The target is the proteinase inhibitor I42 chagasin domain-containing protein from Malikia.

Target sequence: MPKTYTREQARIGVRAGEQFTVELESNPTTGYQWQPDFDPAALRLVGRDFSLARAAAGAAMAVGGGGIERFRFESLAAGTSRLSFAYQRAWEPGVRDQAQFEINAAG

Starting minibinder sequence: MSAIERALKALDEVFEAWRRFKSGGISREELKRALLELADALAAFQRENPEYNFDGFKAVVRELDSDEAVRAYMEVDYEKFQAIKRYLESLQ

Folding the sequences together gives this model.
Amino acid sequence: MPKTYTREQARIGVRAGEQFTVELESNPTTGYQWQPDFDPAALRLVGRDFSLARAAAGAAMAVGGGGIERFRFESLAAGTSRLSFAYQRAWEPGVRDQAQFEINAAG
Amino acid sequence: MSAIERALKALDEVFEAWRRFKSGGISREELKRALLELADALAAFQRENPEYNFDGFKAVVRELDSDEAVRAYMEVDYEKFQAIKRYLESLQ
Repeated sequence: MPKTYTREQARIGVRAGEQFTVELESNPTTGYQWQPDFDPAALRLVGRDFSLARAAAGAAMAVGGGGIERFRFESLAAGTSRLSFAYQRAWEPGVRDQAQFEINAAG
Repeated sequence: MSAIERALKALDEVFEAWRRFKSGGISREELKRALLELADALAAFQRENPEYNFDGFKAVVRELDSDEAVRAYMEVDYEKFQAIKRYLESLQ
């Protein structure tokens, strides 16, 4: 079962070939969406989804209104790479929020 | 009609309106009317379920002032509306 990381857990240790999940808070009616940016030689985006279920560990989600965007990745190669996310609307300029992760993949 | 039943009906009407809007069968204003009804239904739902917060939804919808903006909005939030529908169905 892939390990799940939040923006507070920005260092991700995996082995090449392993999958991991990133969960980011997202409000469902705003038009904002997290957009990942990564080196496709280092990571493959396997899937993404959204749920309204309260974040099991997130106190901010316990007060209501939000959801979770989940991104499943597969590590493709040993080494260190950066995974970045921008929270933005497709029809407006600018980025409302950002998150960054450092991926350390062992061979 | 319960808040859940109202919200589920409003969600189905948004999905129908989105389909018609994409085909050129209705105006942006008609799609926004469906979105505003959904906003009212979700407001009623959150009064009974305060752990959820959809405040600001009406304001966003009102700011969608071009067909391009409404299309971009729906392309992003359609999946999230489907998730809300599945969640509400699980409560019945």

All structures and mutation effects described here come from computation, not from experiment.

## Candidate 1: Tyr73 to Phe

Binder Tyr73, on helix 4, lies against target Thr29, Thr30, Gly31 and Trp91 and hydrogen-bonds to the Thr29 backbone. With Phe, computed binding goes down. The ring keeps all four neighbours but cannot form the bond, which suggests that the hydroxyl matters. The starting design remains the parent sequence, the best so far, which is replaced only when a candidate outperforms it.

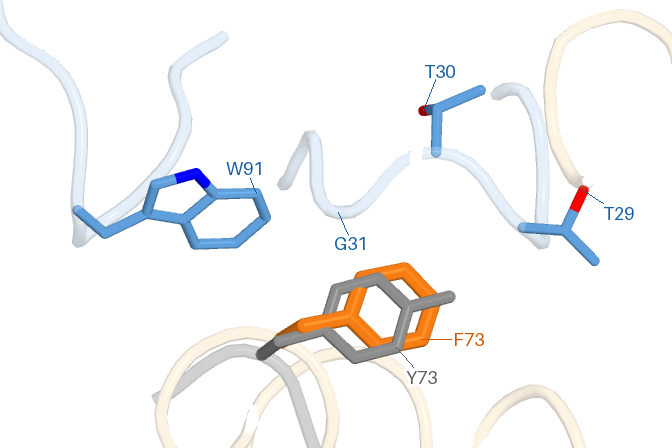
Tyr73 to Phe, with the old side chain in gray, the new one in orange, and target Thr29, Thr30, Gly31 and Trp91 in blue. The close-ups each come from a single predicted structure, whose polar contacts are dashed; the text counts only contacts that most of the models share.

## Candidate 2: Glu79 to Asp

Glu79, on binder helix 4, only grazes target Arg48, Asp49 and Phe50. Shortening it to Asp leaves computed binding about level, and the mutation is set aside. Asp makes no lasting contact, but there is probably little here to lose.

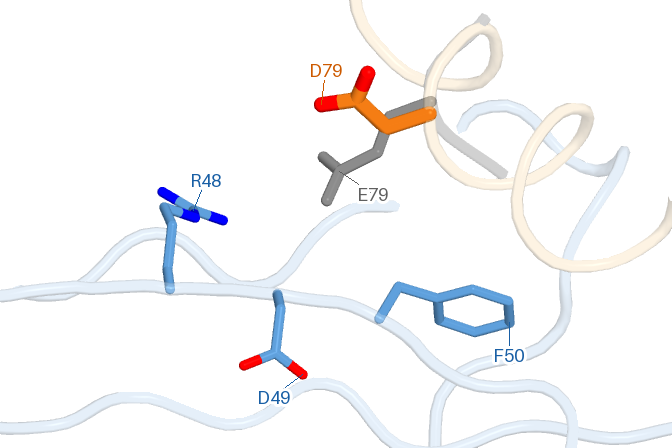
Glu79 to Asp, beside target Arg48, Asp49 and Phe50.

## Candidate 3: Lys80 to Ser

Binder Lys80, also on helix 4, rests on target Pro28 and Phe50, hydrogen-bonds to the Tyr32 backbone and forms a salt bridge with Glu69. The Ser candidate underperforms in silico. It still touches Pro28 and Phe50 but loses both polar links, which likely need lysine's long reach and charged tip.

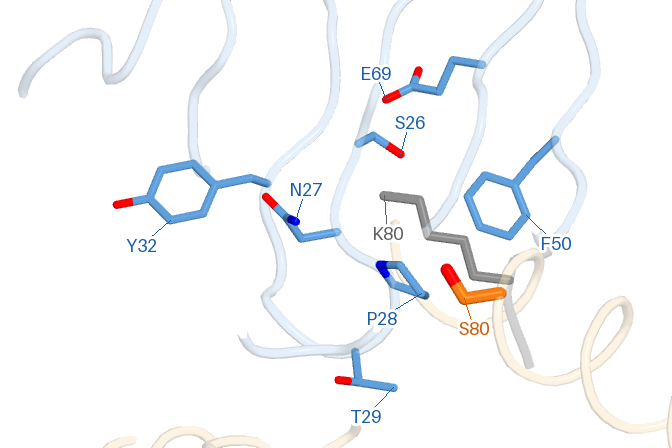
Lys80 to Ser, with target residues including Pro28, Tyr32, Phe50 and Glu69.

## Candidate 4: Asn53 to Asp

Asn53 sits in a binder loop, in marginal contact with target Asn27, Gly64 and Gly65. Asp is comparable by the score, so the parent sequence stands. It settles against target Gly64, but neither that contact nor the added charge seems to count for much.

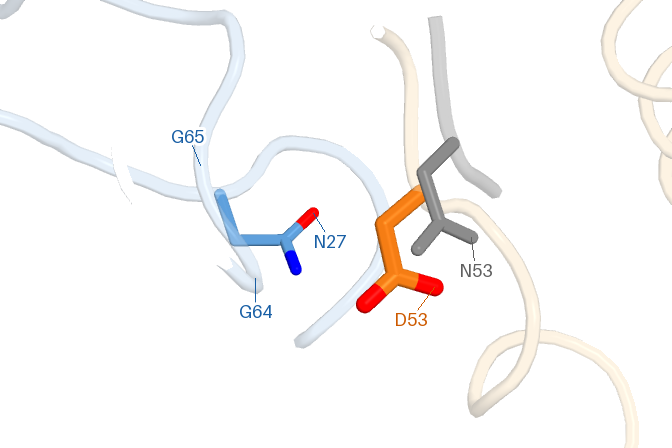
Asn53 to Asp, near target Asn27, Gly64 and Gly65.

## Candidate 5: Leu64 to Ala

Binder Leu64, in the loop after helix 3, leans on target Trp91. Trimming it to Ala makes little predicted difference, and Leu is retained. The contact disappears, as does the salt bridge from binder Lys80 to target Glu69. Binder Ala69, Ala72 and Tyr73 may cover Trp91 well enough on their own.

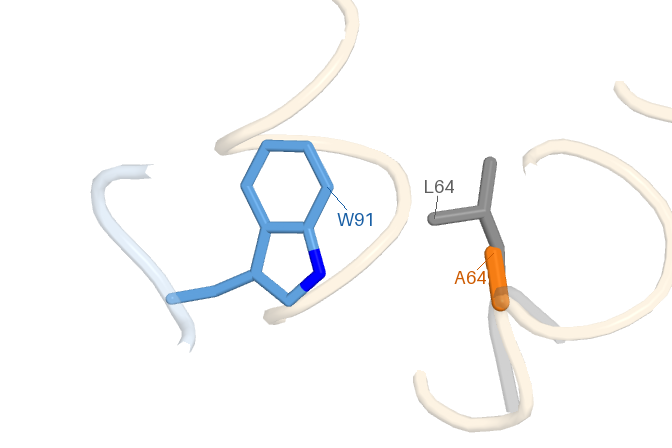
Leu64 to Ala, next to target Trp91.

## Candidate 6: Tyr73 to Ile

This mutation puts a branched aliphatic side chain in place of the binder ring that spans target Thr29 to Gly31 and Trp91. The predicted loss is large. No reliable bound arrangement emerges, so new contacts cannot be described. Plausibly, Ile replaces neither the flat ring nor its hydrogen-bonding hydroxyl.

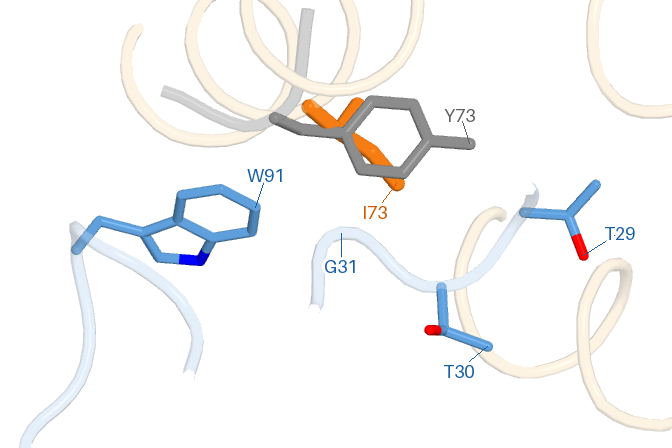
Tyr73 to Ile, shown with target Thr29, Thr30, Gly31 and Trp91.

## Candidate 7: Pro50 to Ala

Binder Pro50 lies in a loop and has no persistent contact with the target. The Ala candidate is superior by the score and becomes the parent sequence. Ala makes no stable contact either. Elsewhere, binder Lys80 gains a hydrogen bond to target Ser26, while binder Phe54 leaves target Pro28 and binder Asp77 loses its bond to the target Thr30 backbone. Removing proline's rigid ring may let the loop adjust, but the contacts do not clearly explain the gain.

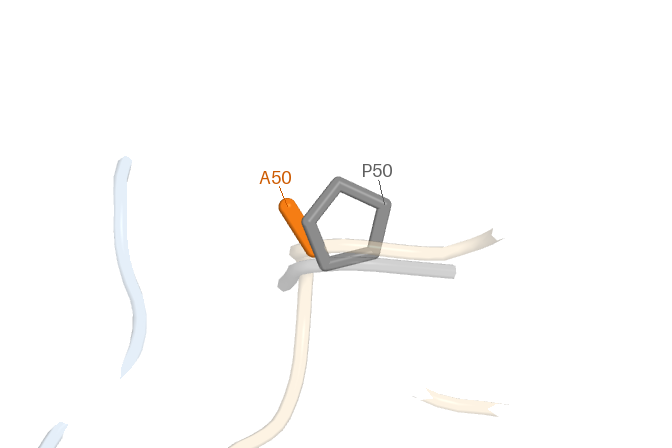
Pro50 to Ala, with no target residue near enough to be drawn.

## Candidate 8: Asp77 to Phe

Asp77, on binder helix 4, touches target Thr29 and hydrogen-bonds to the backbone of Thr29 and Gly31. Computed binding drops sharply with Phe. The ring meets target Pro28, Thr29 and Gly31 but makes neither bond, so it probably covers polar backbone groups without giving them a partner.

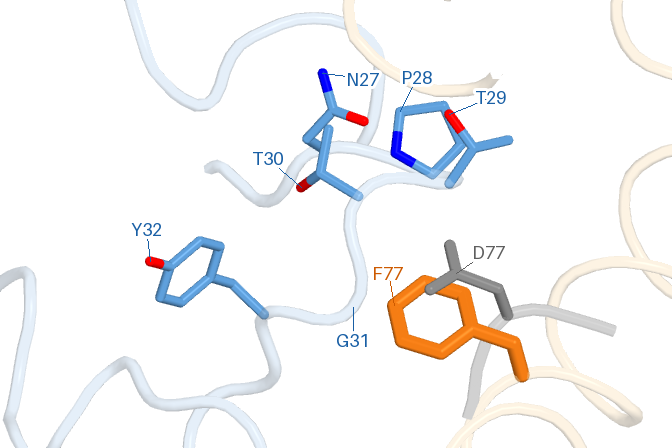
Asp77 to Phe, along the target loop from Asn27 to Tyr32.

## Candidate 9: Ile84 to Tyr

Binder Ile84, further along helix 4, nestles against target Pro28 and Leu52. Tyr is far inferior by the score. It keeps only the Leu52 contact, and binder Tyr52 loses its own hold on that leucine. The larger ring likely fits this hydrophobic patch poorly and disturbs its neighbours.

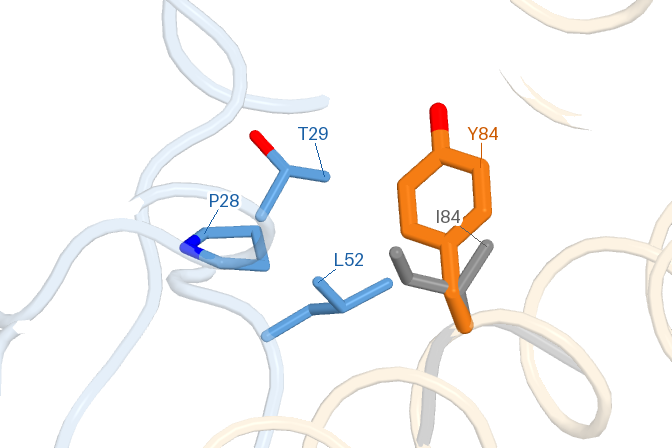
Ile84 to Tyr, with target Pro28, Thr29 and Leu52.

## Candidate 10: Tyr87 to Val

Near the end of helix 4, binder Tyr87 rests on target Leu52. Val performs about equally in silico and is not adopted. It still reaches Leu52, while several contacts shift elsewhere, so a small hydrophobic side chain appears sufficient here.

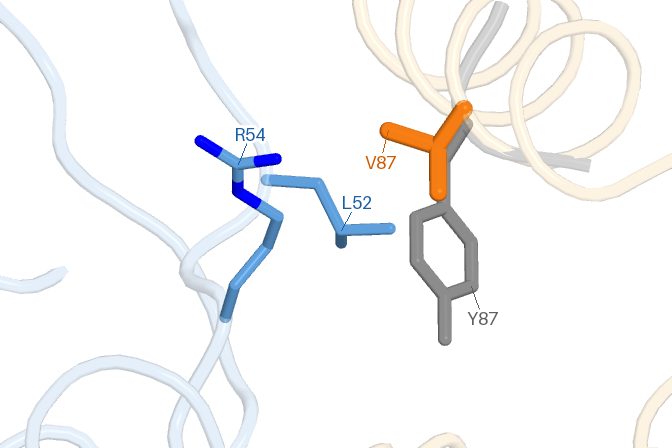
Tyr87 to Val, near target Leu52 and Arg54.

## Candidate 11: Lys80 to Glu

This mutation reverses the charge of binder Lys80, which now bonds to target Ser26, Glu69 and the Tyr32 backbone while lying across Pro28 and Phe50. The result is a predicted loss. Glu keeps the packing and finds a hydrogen bond to the target Thr29 backbone, but gives up all three original polar links. A site containing Glu69 probably suits an amine better than an acid.

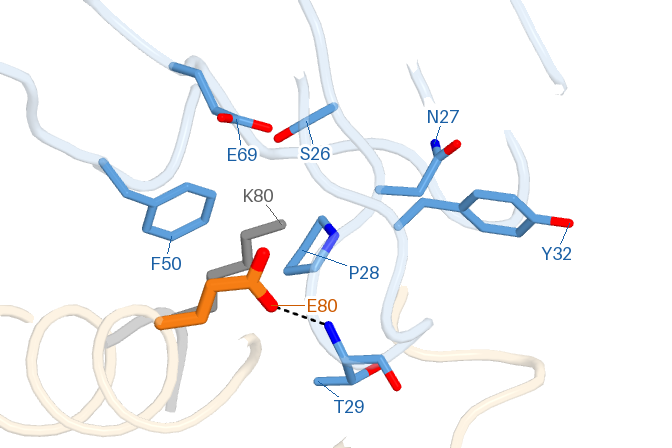
Lys80 to Glu, with target residues including Ser26, Thr29, Tyr32 and Glu69.

## Candidate 12: Asp77 to Gln

Binder Asp77, bonded to the backbone of target Thr29 and Gly31, is exchanged for a longer, neutral amide. Computed binding goes up, and Gln77 joins Ala50 in the parent sequence. Gln bonds to the backbone of target Pro28 and Gly31 and lies against Thr29 and Gly31. Unlike a carboxylate, an amide can donate hydrogen bonds as well as accept them, which may suit this exposed backbone better. Nearby shifts could also contribute: binder Tyr52 reaches target Arg54, and binder Phe54 moves from target Thr29 to Pro28 and Leu52.

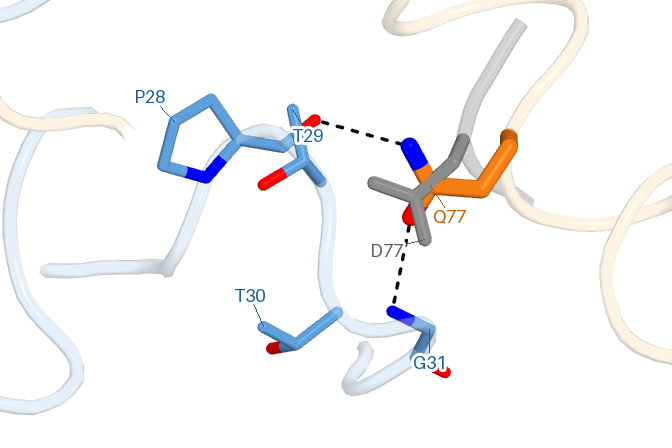
Asp77 to Gln, beside target Pro28, Thr29, Thr30 and Gly31.

## Candidate 13: Phe81 to Tyr

Phe81, on binder helix 4, just brushes target Pro28 and Thr29. Adding a hydroxyl produces no clear predicted change, so Phe stays. Tyr sits more firmly on Thr29, while binder Lys80 loses its salt bridge to target Glu69. The two effects may cancel, or both may be small.

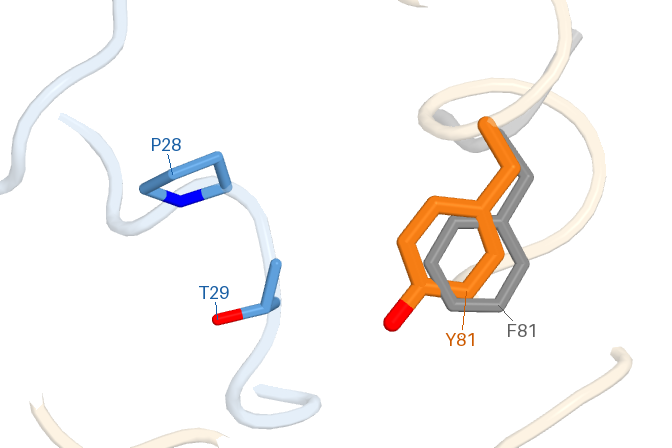
Phe81 to Tyr, next to target Pro28 and Thr29.

## Candidate 14: Tyr73 to Asn

A small polar residue replaces binder Tyr73, which touches both target Trp91 and the stretch from Thr29 to Gly31. This candidate is inferior by the score. Asn contacts only Trp91, and the bond to the Thr29 backbone is gone. A polar group apparently needs the ring's length to reach that loop.

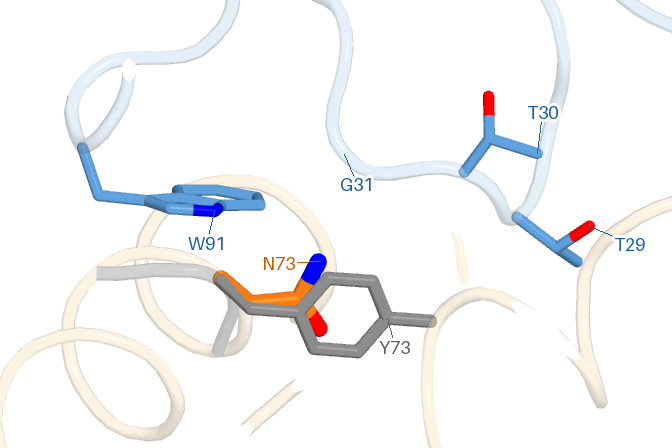
Tyr73 to Asn, with target Thr29, Thr30, Gly31 and Trp91.

## Candidate 15: Gln77 to Trp

Binder Gln77, with its bonds to the backbone of target Pro28 and Gly31, gives way to the largest side chain. Trp underperforms badly in silico. The binder can no longer be placed on the target with confidence. Together with the Phe result, this suggests that bulky aromatics are poorly tolerated so close to the loop.

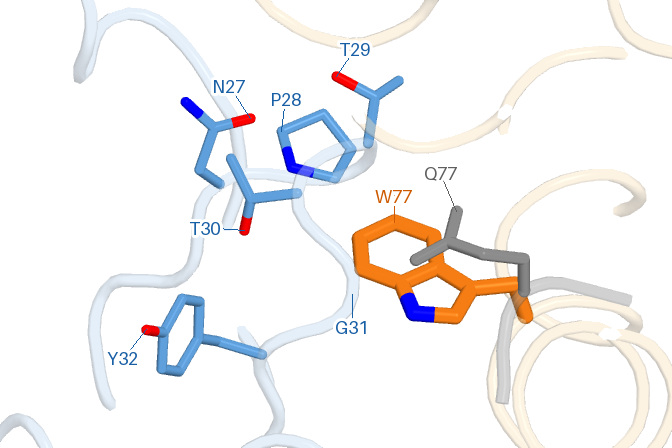
Gln77 to Trp, shown with target residues Asn27 to Tyr32.

## Candidate 16: Lys80 to Ile

In the current parent sequence, binder Lys80 bonds to target Ser26, Glu69 and the backbone of Asn27 and Tyr32, besides touching Pro28 and Phe50. Computed binding falls with Ile. Like Ser and Glu, it preserves the packing but none of lysine's polar links. Since candidates 5 and 13 lose the salt bridge with little effect, the amine's wider network probably matters more than that single pairing.

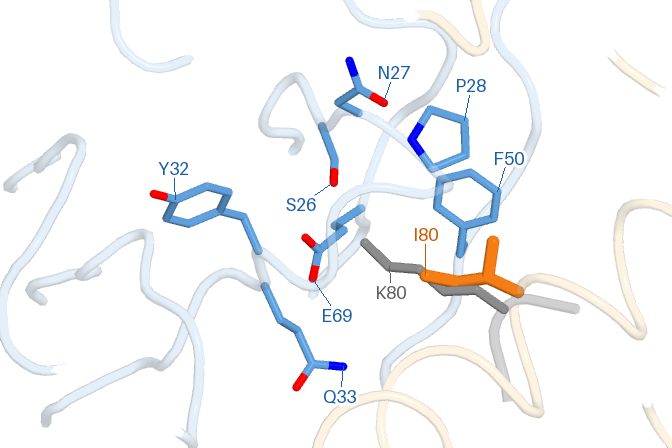
Lys80 to Ile, with target residues including Ser26, Asn27, Tyr32, Phe50 and Glu69.

## Candidate 17: Glu63 to Met

Glu63, on binder helix 3, sits near another negative charge, target Glu92. Met is roughly tied by the score and is not kept. It removes the like-charge pairing but forms no lasting contact. The repulsion may be weak, perhaps because water screens it.

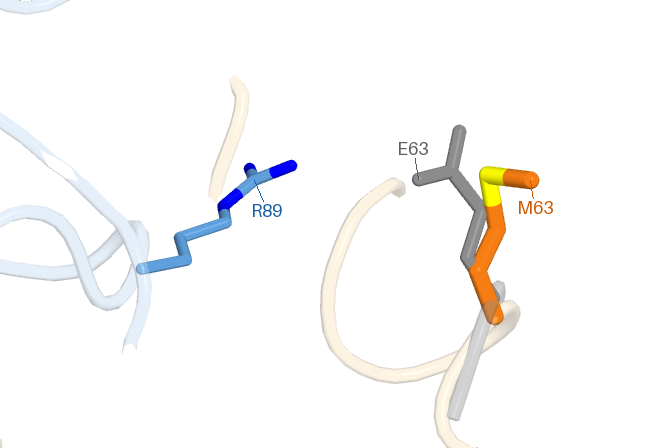
Glu63 to Met, near target Arg89.

## Candidate 18: Ile84 to Asp

Binder Ile84, now resting on target Leu52, is replaced by a short, charged residue. A large predicted loss follows. The modelled complex is too uncertain to yield contacts, but pressing a carboxylate onto a hydrophobic patch would be expected to be costly.

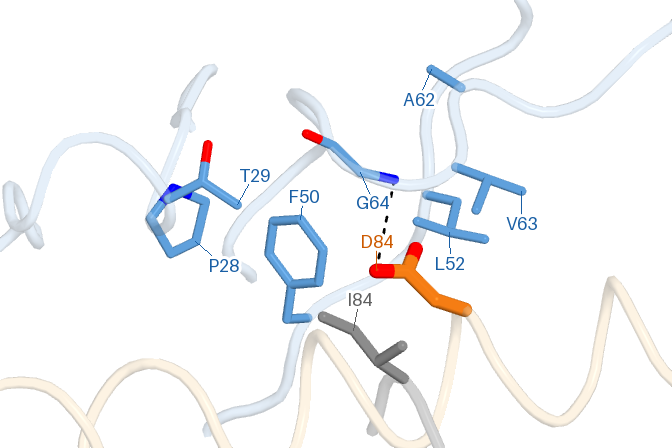
Ile84 to Asp, with target residues including Pro28, Phe50 and Leu52.

## What the predictions favor

The best design is candidate 12, which carries Pro50 to Ala and Asp77 to Gln and outperforms the starting design in silico.

Final sequence: MSAIERALKALDEVFEAWRRFKSGGISREELKRALLELADALAAFQRENAEYNFDGFKAVVRELDSDEAVRAYMEVQYEKFQAIKRYLESLQ

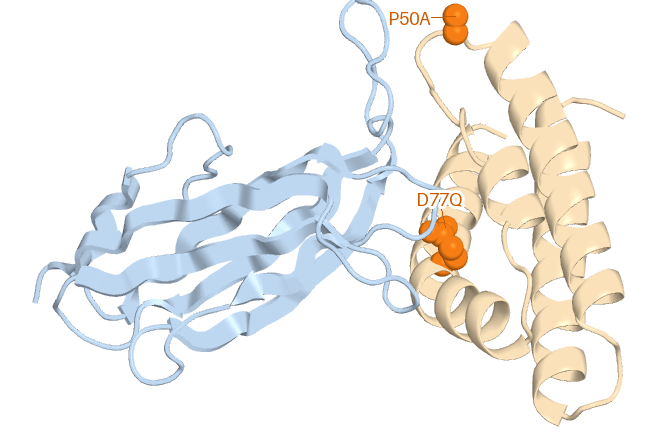
The final complex, with the target in pale blue, the binder in pale orange, and the mutated side chains Ala50 and Gln77 as orange spheres.

The predictions favor a binder whose helix 4 supplies hydrogen bonds to the backbone of the target loop from Asn27 to Tyr32. Three binder positions do this work. Position 73 does best with Tyr, whose ring meets target Trp91 while its hydroxyl reaches Thr29. Position 77 prefers a slender polar side chain, with Gln ahead of Asp. Position 80 favors Lys, which crosses target Pro28 and Phe50 and offers its amine to Ser26, Glu69 and the loop backbone.

Beside this polar core, the predictions favor a compact hydrophobic residue such as Ile at binder position 84, against target Leu52, while position 87 accepts either Tyr or Val. Ala is preferred to Pro at binder position 50, apparently for indirect reasons, and the mutations tried at 53, 63, 64, 79 and 81 make little difference. The changes to avoid, on this computed evidence, are removing the ring or hydroxyl at 73, placing an aromatic at 77, giving up the amine at 80, and putting a large ring or an acid at 84.